Nanobody variants against a cysteine hydrolase family protein from Actinomycetes

Target sequence: MGYRIDGIDPRCAALLVIDMQNDFLLEGAPLEVAQGRAMMPVVNGAIAAARASGMPVLFTRHAHNRDGTDMGMFARIYPAVAERTALIDGTPGTELYADLDRSPEEPVLAKTRYSAFHGTDLRDRLAGVRTLVLCGVTTEDCVQATARDAMFLDFEVLVLSDAAATYDHPDAGQGGMSADEVHAATLVVLAQSTADVRTAEEFARLCGGVVGEPVVLGE

Starting nanobody, numbered sequentially along the chain: QVQLVESGGGLVQAGGSLRLSCAASGFTISSYVIWWYRQAPGKEREWVAAILVAEDKTWYADSVKGRFTISRDNAKNTVYLQMNSLKPEDTAVYYCNVNIKEGGPFATPYWGQGTQVTVSA

A model of the two together, with the target as the first chain:
């Protein structure tokens, strides 16, 4: 049961496209999410729908300093980050994937942790925003952490189920899960307690429905 | 076992040229991004150039763009870095790198031992 968003007012909403970068999306990338590459048309469709309704679109990029001083525990979890061969500012790995439909006017927020709110000015950039729409990679890390923080800050949160993706999780002592299983389980948890979970097509319809809604009362 | 071996370094006068080789074994370069990095004494390792072999797509750091060219020979399983118009600032140990998944969800970085390039003023 979770909550449902009845409609989206694009004037008070934003689409956040999370970490659609070469180090996650190139074939053979050190942190490759193949399903993230495969879903590119769906992500671009969501971007197009947001623009058509007048909704601002923001992007994030995960990027650590060239000297590695801002990695924290990521240096203990991700060998390529520890060795500065992945997610290092100034390399092509941190650039957004070429097929991602970003306009130069749409801001790109650099972050060093999973949540786009952690250690960034995202909350300030979202002043006046009531509804935050999330897509990108990975479902269980950056997307989920950002969804949780947004809900804690009292945003209405919408996660786009077919515009988020992850990778296979091998057995680390608790059993393994395929990318599809991790994705589905994460969305189940989010839908119960944190966010409305919809497809990009449903999102587009929610934006279209709001365009004609009356402004209530005094303004 | 995955191994990378750099060669072709040496001493050269400013304005000169060198060609570095990165010979790979234990994997096929055509399935990966191959990177060149360099490290000058007392400085952090920095990225120089990269090639996504499958798409023949290349990237260069601003400091070397127009002077360095990365290329590959799939039959020899080797990547090259042609360095022209060398400057004293290019003096460093040059390393090649590949990141390969081997049973975990994340790739393991592999490095060669490096080859010294010294550009005299």
């Amino acid at each position: 049961m979770g909550y449902r968003i009845d409609g989206i007012d694009p004037r008070c909403a934003a689409l956040l496209v999370i970490d659609m970068q070469n180090d996650f999306l190139l074939e053979g990338a050190p942190l490759e999410v193949a399903q993230g590459r495969a879903m590119m048309p769906v992500v671009n469709g969501a971007i197009a729908a947001a623009r058509a309704s007048g909704m601002p679109v923001l992007f994030t990029r995960h990027a650590h300093n060239r000297d590695g001083t801002d990695m924290g525990m990521f240096a203990r979890i991700y060998p390529a980050v520890a060795e500065r061969t992945a997610l290092i500012d100034g390399t092509p790995g941190t650039e957004l994937y070429a097929d991602l439909d970003r306009s130069p006017e749409e801001p790109v927020l650099a972050k060093t942790r999973y949540s786009a709110f952690h250690g960034t000015d995202l909350r300030d950039r979202l002043a006046g925003v009531r509804t935050l729409v999330l897509c990108g990679v990975t479902t269980e890390d950056c997307v989920q952490a950002t969804a949780r923080d947004a809900m804690f800050l009292d945003f209405e949160v919408l996660v786009l189920s077919d515009a988020a993706a992850t990778y296979d999780h091998p057995d680390a002592g608790q059993g393994g899960m395929s990318a599809d299983e991790v994705h589905a389980a994460t969305l189940v948890v989010l839908a119960q307690s944190t966010a409305d979970v919809r497809t990009a097509e449903e999102f587009a319809r929610l934006c279209g429905g709001v365009v004609g809604e009356p402004v209530v009362l005094g303004e | 076992q995955v191994q990378l071996v750099e060669s072709g370094g040496g001493l050269v006068q400013a304005g000169g040229s060198l060609r570095l080789s990165c010979a790979a074994s234990g994997f096929t370069i055509s399935s990966y991004v191959i990177w060149w990095y360099r490290q000058a004494p007392g400085k952090e390792r920095e990225w120089v150039a990269a090639i996504l072999v499958a798409e023949d797509k290349t990237w260069y750091a601003d400091s070397v763009k127009g002077r360095f060219t990365i290329s590959r020979d799939n039959a020899k399983n080797t990547v090259y870095l042609q360095m022209n118009s060398l400057k004293p600032e290019d003096t460093a140990v040059y390393y090649c790198n590949v990141n390969i998944k081997e049973g975990g969800p994340f790739a393991t970085p592999y490095w060669g031992q490096g080859t010294q390039v010294t550009v005299s003023a």

All structures and effects on binding here are a model's predictions, and none has been measured.

What happens to predicted binding in the I100V+G104S variant? It likely goes up, and this variant becomes the parent sequence. In the binder's CDR3, neither Ile100 nor Val100 holds a steady contact with the target, and Ser104 gives up the faint touch that Gly104 makes with target Pro170. The contacts do not explain the gain, and neither replacement can be credited alone.

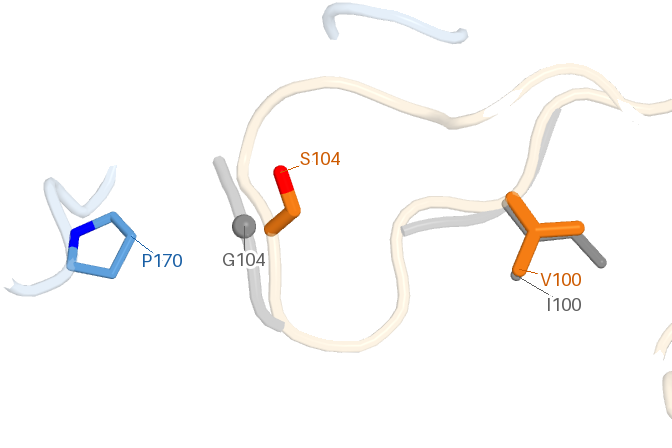
I100V+G104S near target Pro170, with old side chains in gray, new ones in orange and target residues in blue. These views use one predicted model apiece and draw its polar contacts as dashes; some don't hold up in repeat predictions, and the text doesn't count them.

If the binder carried S31T, would its predicted binding get stronger? No, it would stay about the same, so the parent is kept. Serine and threonine at this CDR1 position both just graze target Glu27 and Gly28, and the added methyl group seems to find little to do.

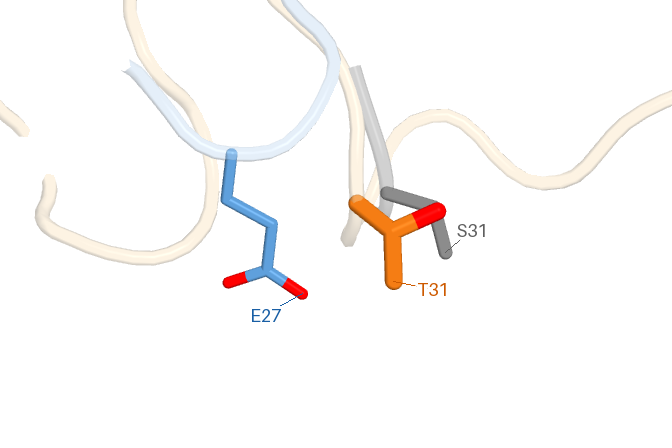
S31T beside target Glu27.

Is the P105Q+F106N variant expected to be a poorer binder than the parent sequence? Yes, a poorer binder. In the parent's CDR3, Pro105 rests against target Tyr167 and Pro170, and Phe106 against Leu31, Tyr78 and Tyr167. Gln105 keeps Tyr167 and Asn106 keeps Tyr78, and they hydrogen bond to the target backbone at Glu32 and Ile77, respectively. However, binder Ala107 loses its backbone hydrogen bond to target Pro30. The new polar bonds apparently do not repay that loss and the reduced nonpolar packing.

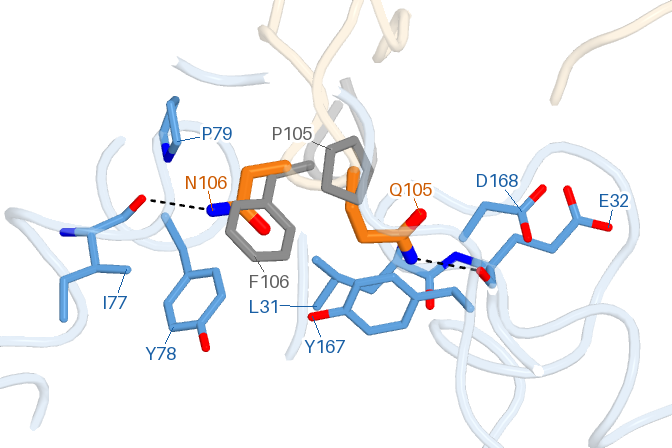
P105Q+F106N among target Leu31, Glu32, Ile77, Tyr78 and Tyr167.

Does K101L+P105L make the modelled association less stable? Yes, much less stable, and the binder can no longer be placed reliably on the target. Leucine cannot supply the side-chain hydrogen bond from binder Lys101 to the backbone of target Glu32. It also lacks the ring with which Pro105 restrains CDR3 beside target Tyr167 and Pro170. Either loss could be responsible.

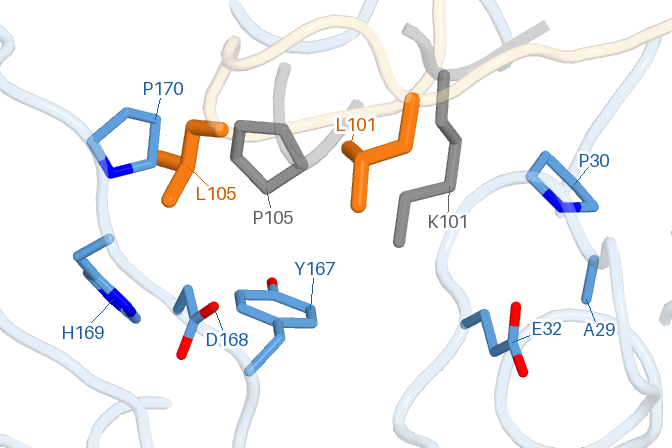
K101L+P105L near target Glu32, Tyr167 and Pro170.

What happens to predicted binding in the P109M variant? It likely drops sharply, leaving no dependable binding geometry. Binder Pro109, late in CDR3, sits against Pro79, Ala80 and Glu83 in a target helix. Methionine is also nonpolar but is long and flexible, which suggests that proline's compact shape or fixed backbone matters here.

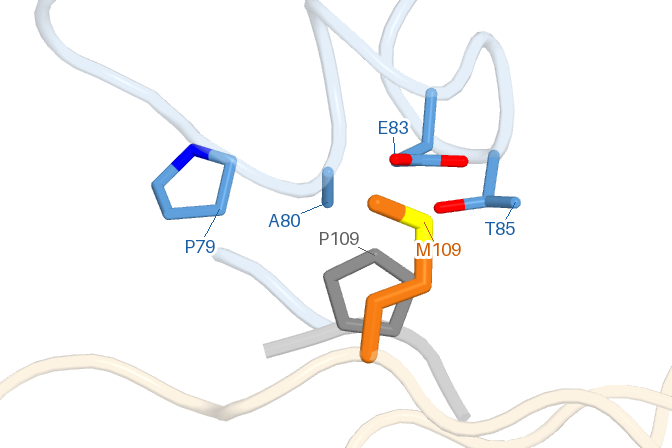
P109M laid onto the parent's pose, near target Pro79, Ala80, Glu83 and Thr85.

If the binder carried Y32F+W35L+A107M, would its predicted binding get stronger? No, it would weaken greatly, and its position becomes uncertain. In the parent's CDR1, Tyr32 only brushes target Gly28, while Trp35 lies against Pro92. In CDR3, Ala107 both touches target Pro30 and shares a backbone hydrogen bond with it. Shrinking the tryptophan may leave a gap and enlarging the alanine may cause crowding, but this variant cannot separate the effects.

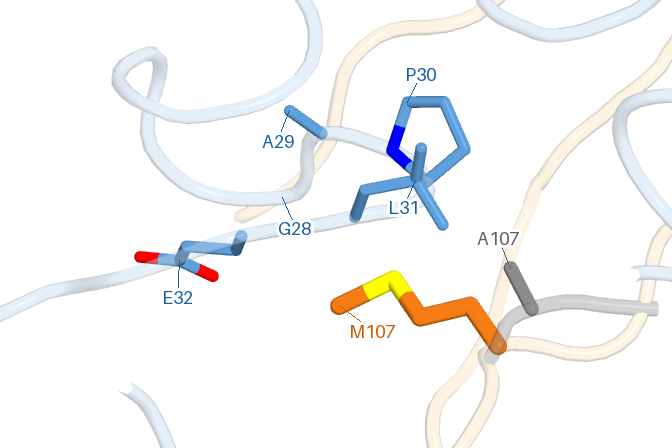
A107M beside the target loop from Gly28 to Glu32.

Is the F106S variant expected to be a poorer binder than the parent sequence? Yes, a poorer binder. The binder's phenyl ring fits against target Leu31, Tyr78 and Tyr167, whereas serine makes only glancing contact with Pro30, Leu31, Tyr78 and Pro79. This single replacement shows the value of Phe106, probably because a large aromatic group covers a nonpolar patch that a small hydroxyl cannot.

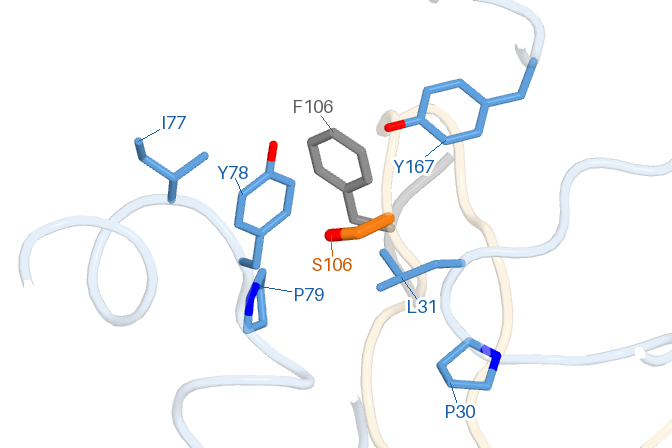
F106S among target Pro30, Leu31, Tyr78, Pro79 and Tyr167.

Does N97T+N99L make the modelled association less stable? Yes, far less stable, with no convincing arrangement of the complex. Both of these CDR3 asparagines meet target Thr85: Asn97 leans on it, and Asn99 hydrogen bonds to it while touching Pro30. Leucine is about the size of asparagine but cannot make that bond, a plausible cause, although the branched Thr97 may also contribute.

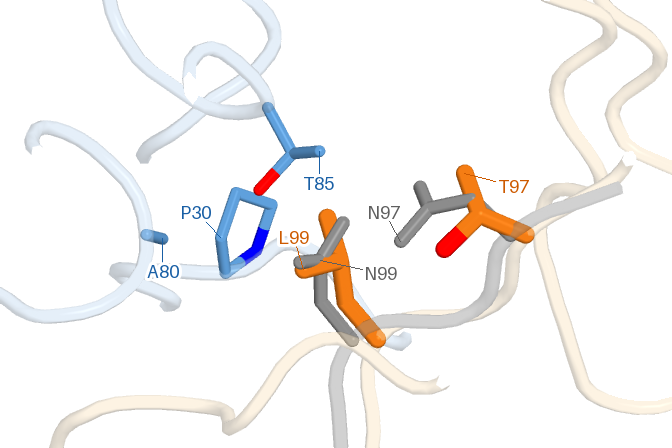
N97T+N99L near target Pro30, Ala80 and Thr85.

What happens to predicted binding in the S31H+K101I+F106V variant? It likely goes down a long way. Binder His31 skims target Glu27 and Gly28 just as serine does. Ile101 loses the lysine's hydrogen bond to the Glu32 backbone, and Val106 keeps Leu31 and Tyr78 but no longer reaches Tyr167. The two CDR3 losses are the likelier causes, and nonpolar character alone seems insufficient at these positions.

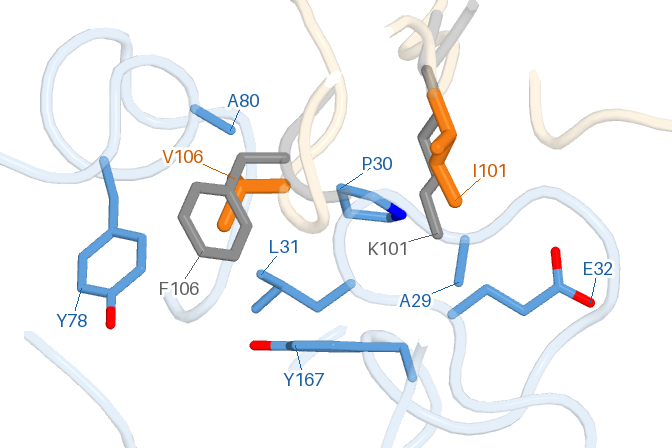
K101I+F106V near target Leu31, Glu32, Tyr78 and Tyr167.

If the binder carried A107V, would its predicted binding get stronger? No, it would weaken severely, and the binder has no well-defined place on the target. Ala107 lies close enough to target Pro30 for their backbones to hydrogen bond. Valine branches right next to the backbone and probably obstructs that approach.

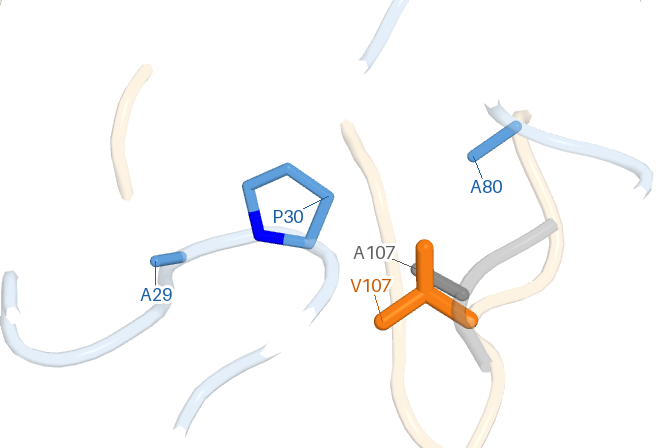
A107V near target Ala29, Pro30 and Ala80.

Is the L52S variant expected to be a poorer binder than the parent sequence? No, it is a better binder, and it becomes the parent. Leu52 in CDR2 only grazes target Leu26 and Glu27, and Ser52 has no lasting contact at all. The gains appear nearby: binder Val33 now rests on target Leu26 and forms a backbone hydrogen bond with Gly28, while binder Val53 meets Glu27. Removing bulk seems to let CDR1 and CDR2 settle against this target loop.

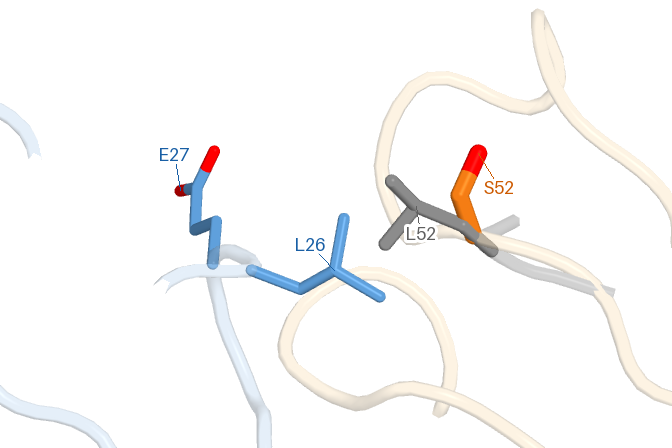
L52S beside target Leu26 and Glu27.

Does N99Y make the modelled association less stable? Yes, markedly so, and no reliable binding mode remains. Binder Asn99 fits against target Pro30 and hydrogen bonds to Thr85. Tyrosine can also hydrogen bond, but its hydroxyl sits at the far end of a bulky ring. Together with the earlier leucine variant, this suggests a site that needs a short polar side chain.

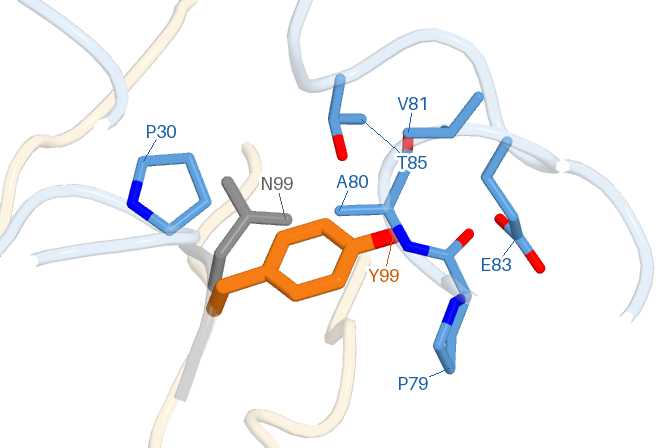
N99Y laid onto the parent's pose, near target Pro30, Ala80 and Thr85.

What happens to predicted binding in the T28S+I34M+A107G variant? It likely goes up, and all three replacements pass into the parent sequence. Binder positions 28 and 34, in CDR1, have no steady target contact before or after. Gly107 gives up alanine's packing against target Pro30 but keeps the backbone hydrogen bond. Binder Trp35 now reaches Pro30, while Phe106 loses a contact with target Ile77. Glycine may allow a closer fit, though the CDR1 replacements could equally contribute.

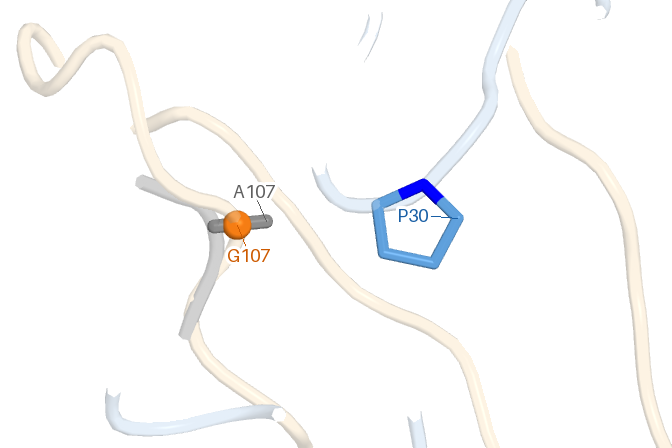
A107G beside target Pro30.

If the binder carried V53Y+P105W+F106I, would its predicted binding get stronger? No, it would weaken substantially. Binder Tyr53 adds a hydrogen bond to target Glu27, but Trp105 and Ile106 retain only light touches with Pro170, Pro30 and Leu31, abandoning Tyr78 and Tyr167. Binder Val33 also loses its hold on target Gly28, and Trp35 on Pro30. One new bond apparently cannot offset such widespread loosening.

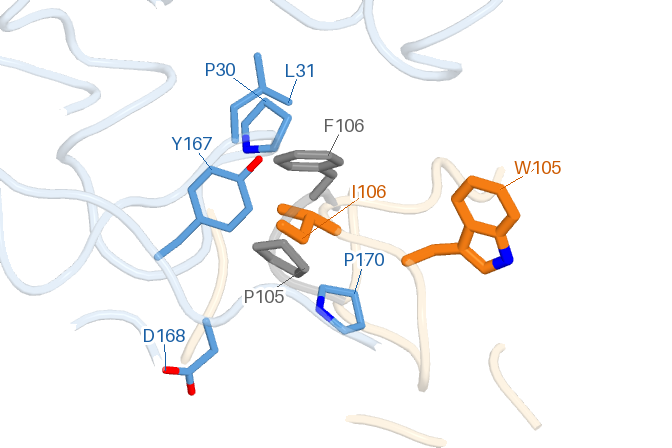
P105W+F106I near target Pro30, Leu31, Tyr167 and Pro170, with the old binder laid onto the new pose.

Is the S31R+G103R+G107N variant expected to be a poorer binder than the parent sequence? Yes, a poorer binder. The two arginines, like the residues they replace, only brush target Gly28 and Pro170. Asn107 touches target Pro30 and hydrogen bonds to the backbone of Ala29 and Pro30. Meanwhile, binder Lys101 loses its bond to Glu32, and Phe106 shifts from target Leu31 and Tyr167 toward Ile77 and Pro79. Asparagine may fit at 107 only by displacing CDR3, although Arg103 could also move the loop.

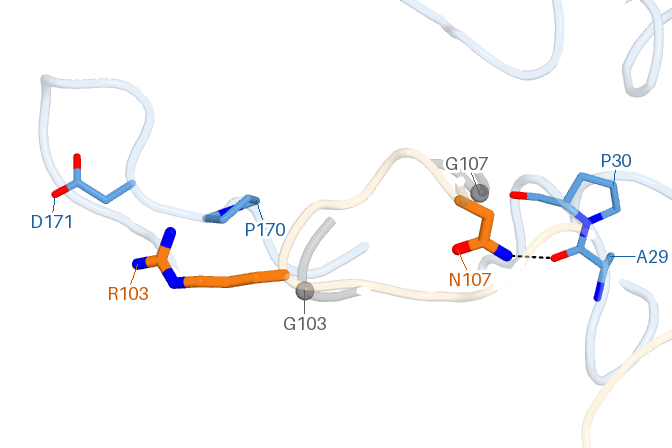
G103R+G107N near target Ala29, Pro30, Pro170 and Asp171.

Does W35L+W59L make the modelled association less stable? Yes, much less stable. Binder Trp35 covers target Pro30 and Pro92, and Trp59 in CDR2 covers Leu26 and Pro92. Leu35 makes no steady contact, while Leu59 keeps Pro92 and trades Leu26 for Asn22. Binder Val33 and Lys57 gain contacts with target Ala29 and Leu26, but the salt bridge from framework Glu44 to target Arg84 disappears. Broad indole rings probably suit these proline surfaces better than leucine does.

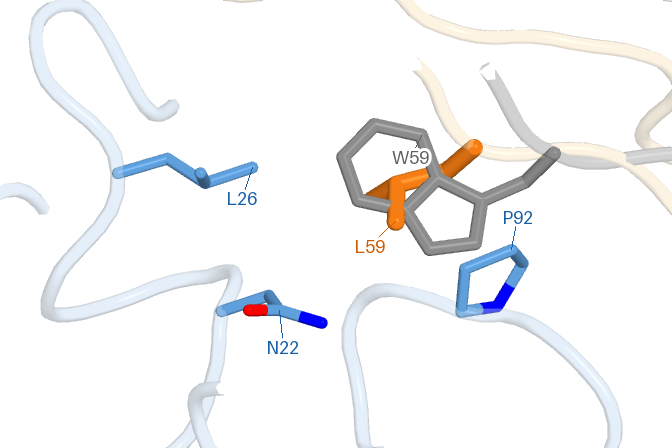
W59L near target Asn22, Leu26 and Pro92.

The best design overall carries T28S+I34M+L52S+I100V+G104S+A107G. It is predicted to bind far better than the starting nanobody, with a confidently modelled interface.

Final sequence: QVQLVESGGGLVQAGGSLRLSCAASGFSISSYVMWWYRQAPGKEREWVAAISVAEDKTWYADSVKGRFTISRDNAKNTVYLQMNSLKPEDTAVYYCNVNVKEGSPFGTPYWGQGTQVTVSA

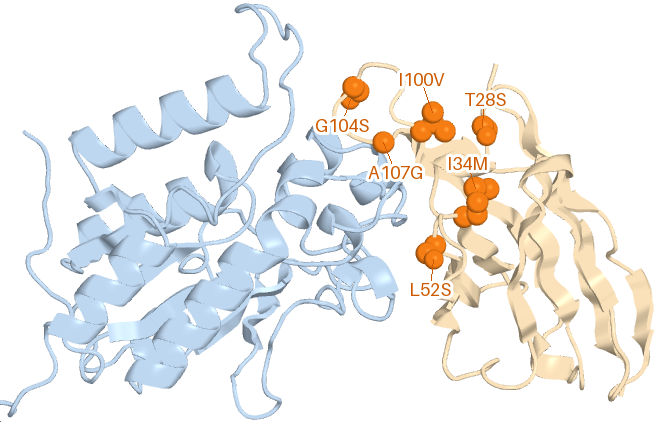
The final complex, with the target in pale blue, the binder in pale orange and side chains that differ from the start as orange spheres.

Against this target, the predictions favor a binder that closely follows the loop from Leu26 to Glu32. Binder Val33, Gly107 and Lys101 hydrogen bond to its backbone at Gly28, Pro30 and Glu32. A small residue at binder position 52 seems to help this approach, and 107 is best kept to glycine or alanine.

They also favor rings against the target's nonpolar surfaces: binder Phe106 on Leu31, Tyr78 and Tyr167, and compact Pro109 on the helix around Ala80. Binder Pro105, Trp35 and Trp59 look worth keeping too, though they were only replaced in combinations. Target Thr85 is best met by a short polar side chain, Asn99. Framework Tyr37, Glu44, Trp47 and Trp111 complete the interface around target Glu83 to Thr85, Thr91 and Pro92, but were never varied.

The replacements to avoid, by these predictions, are those that add bulk at 99 or 107, remove the ring at 106 or 109, or give up the hydrogen bond from 101, and a new polar contact is no assurance of making up for lost packing.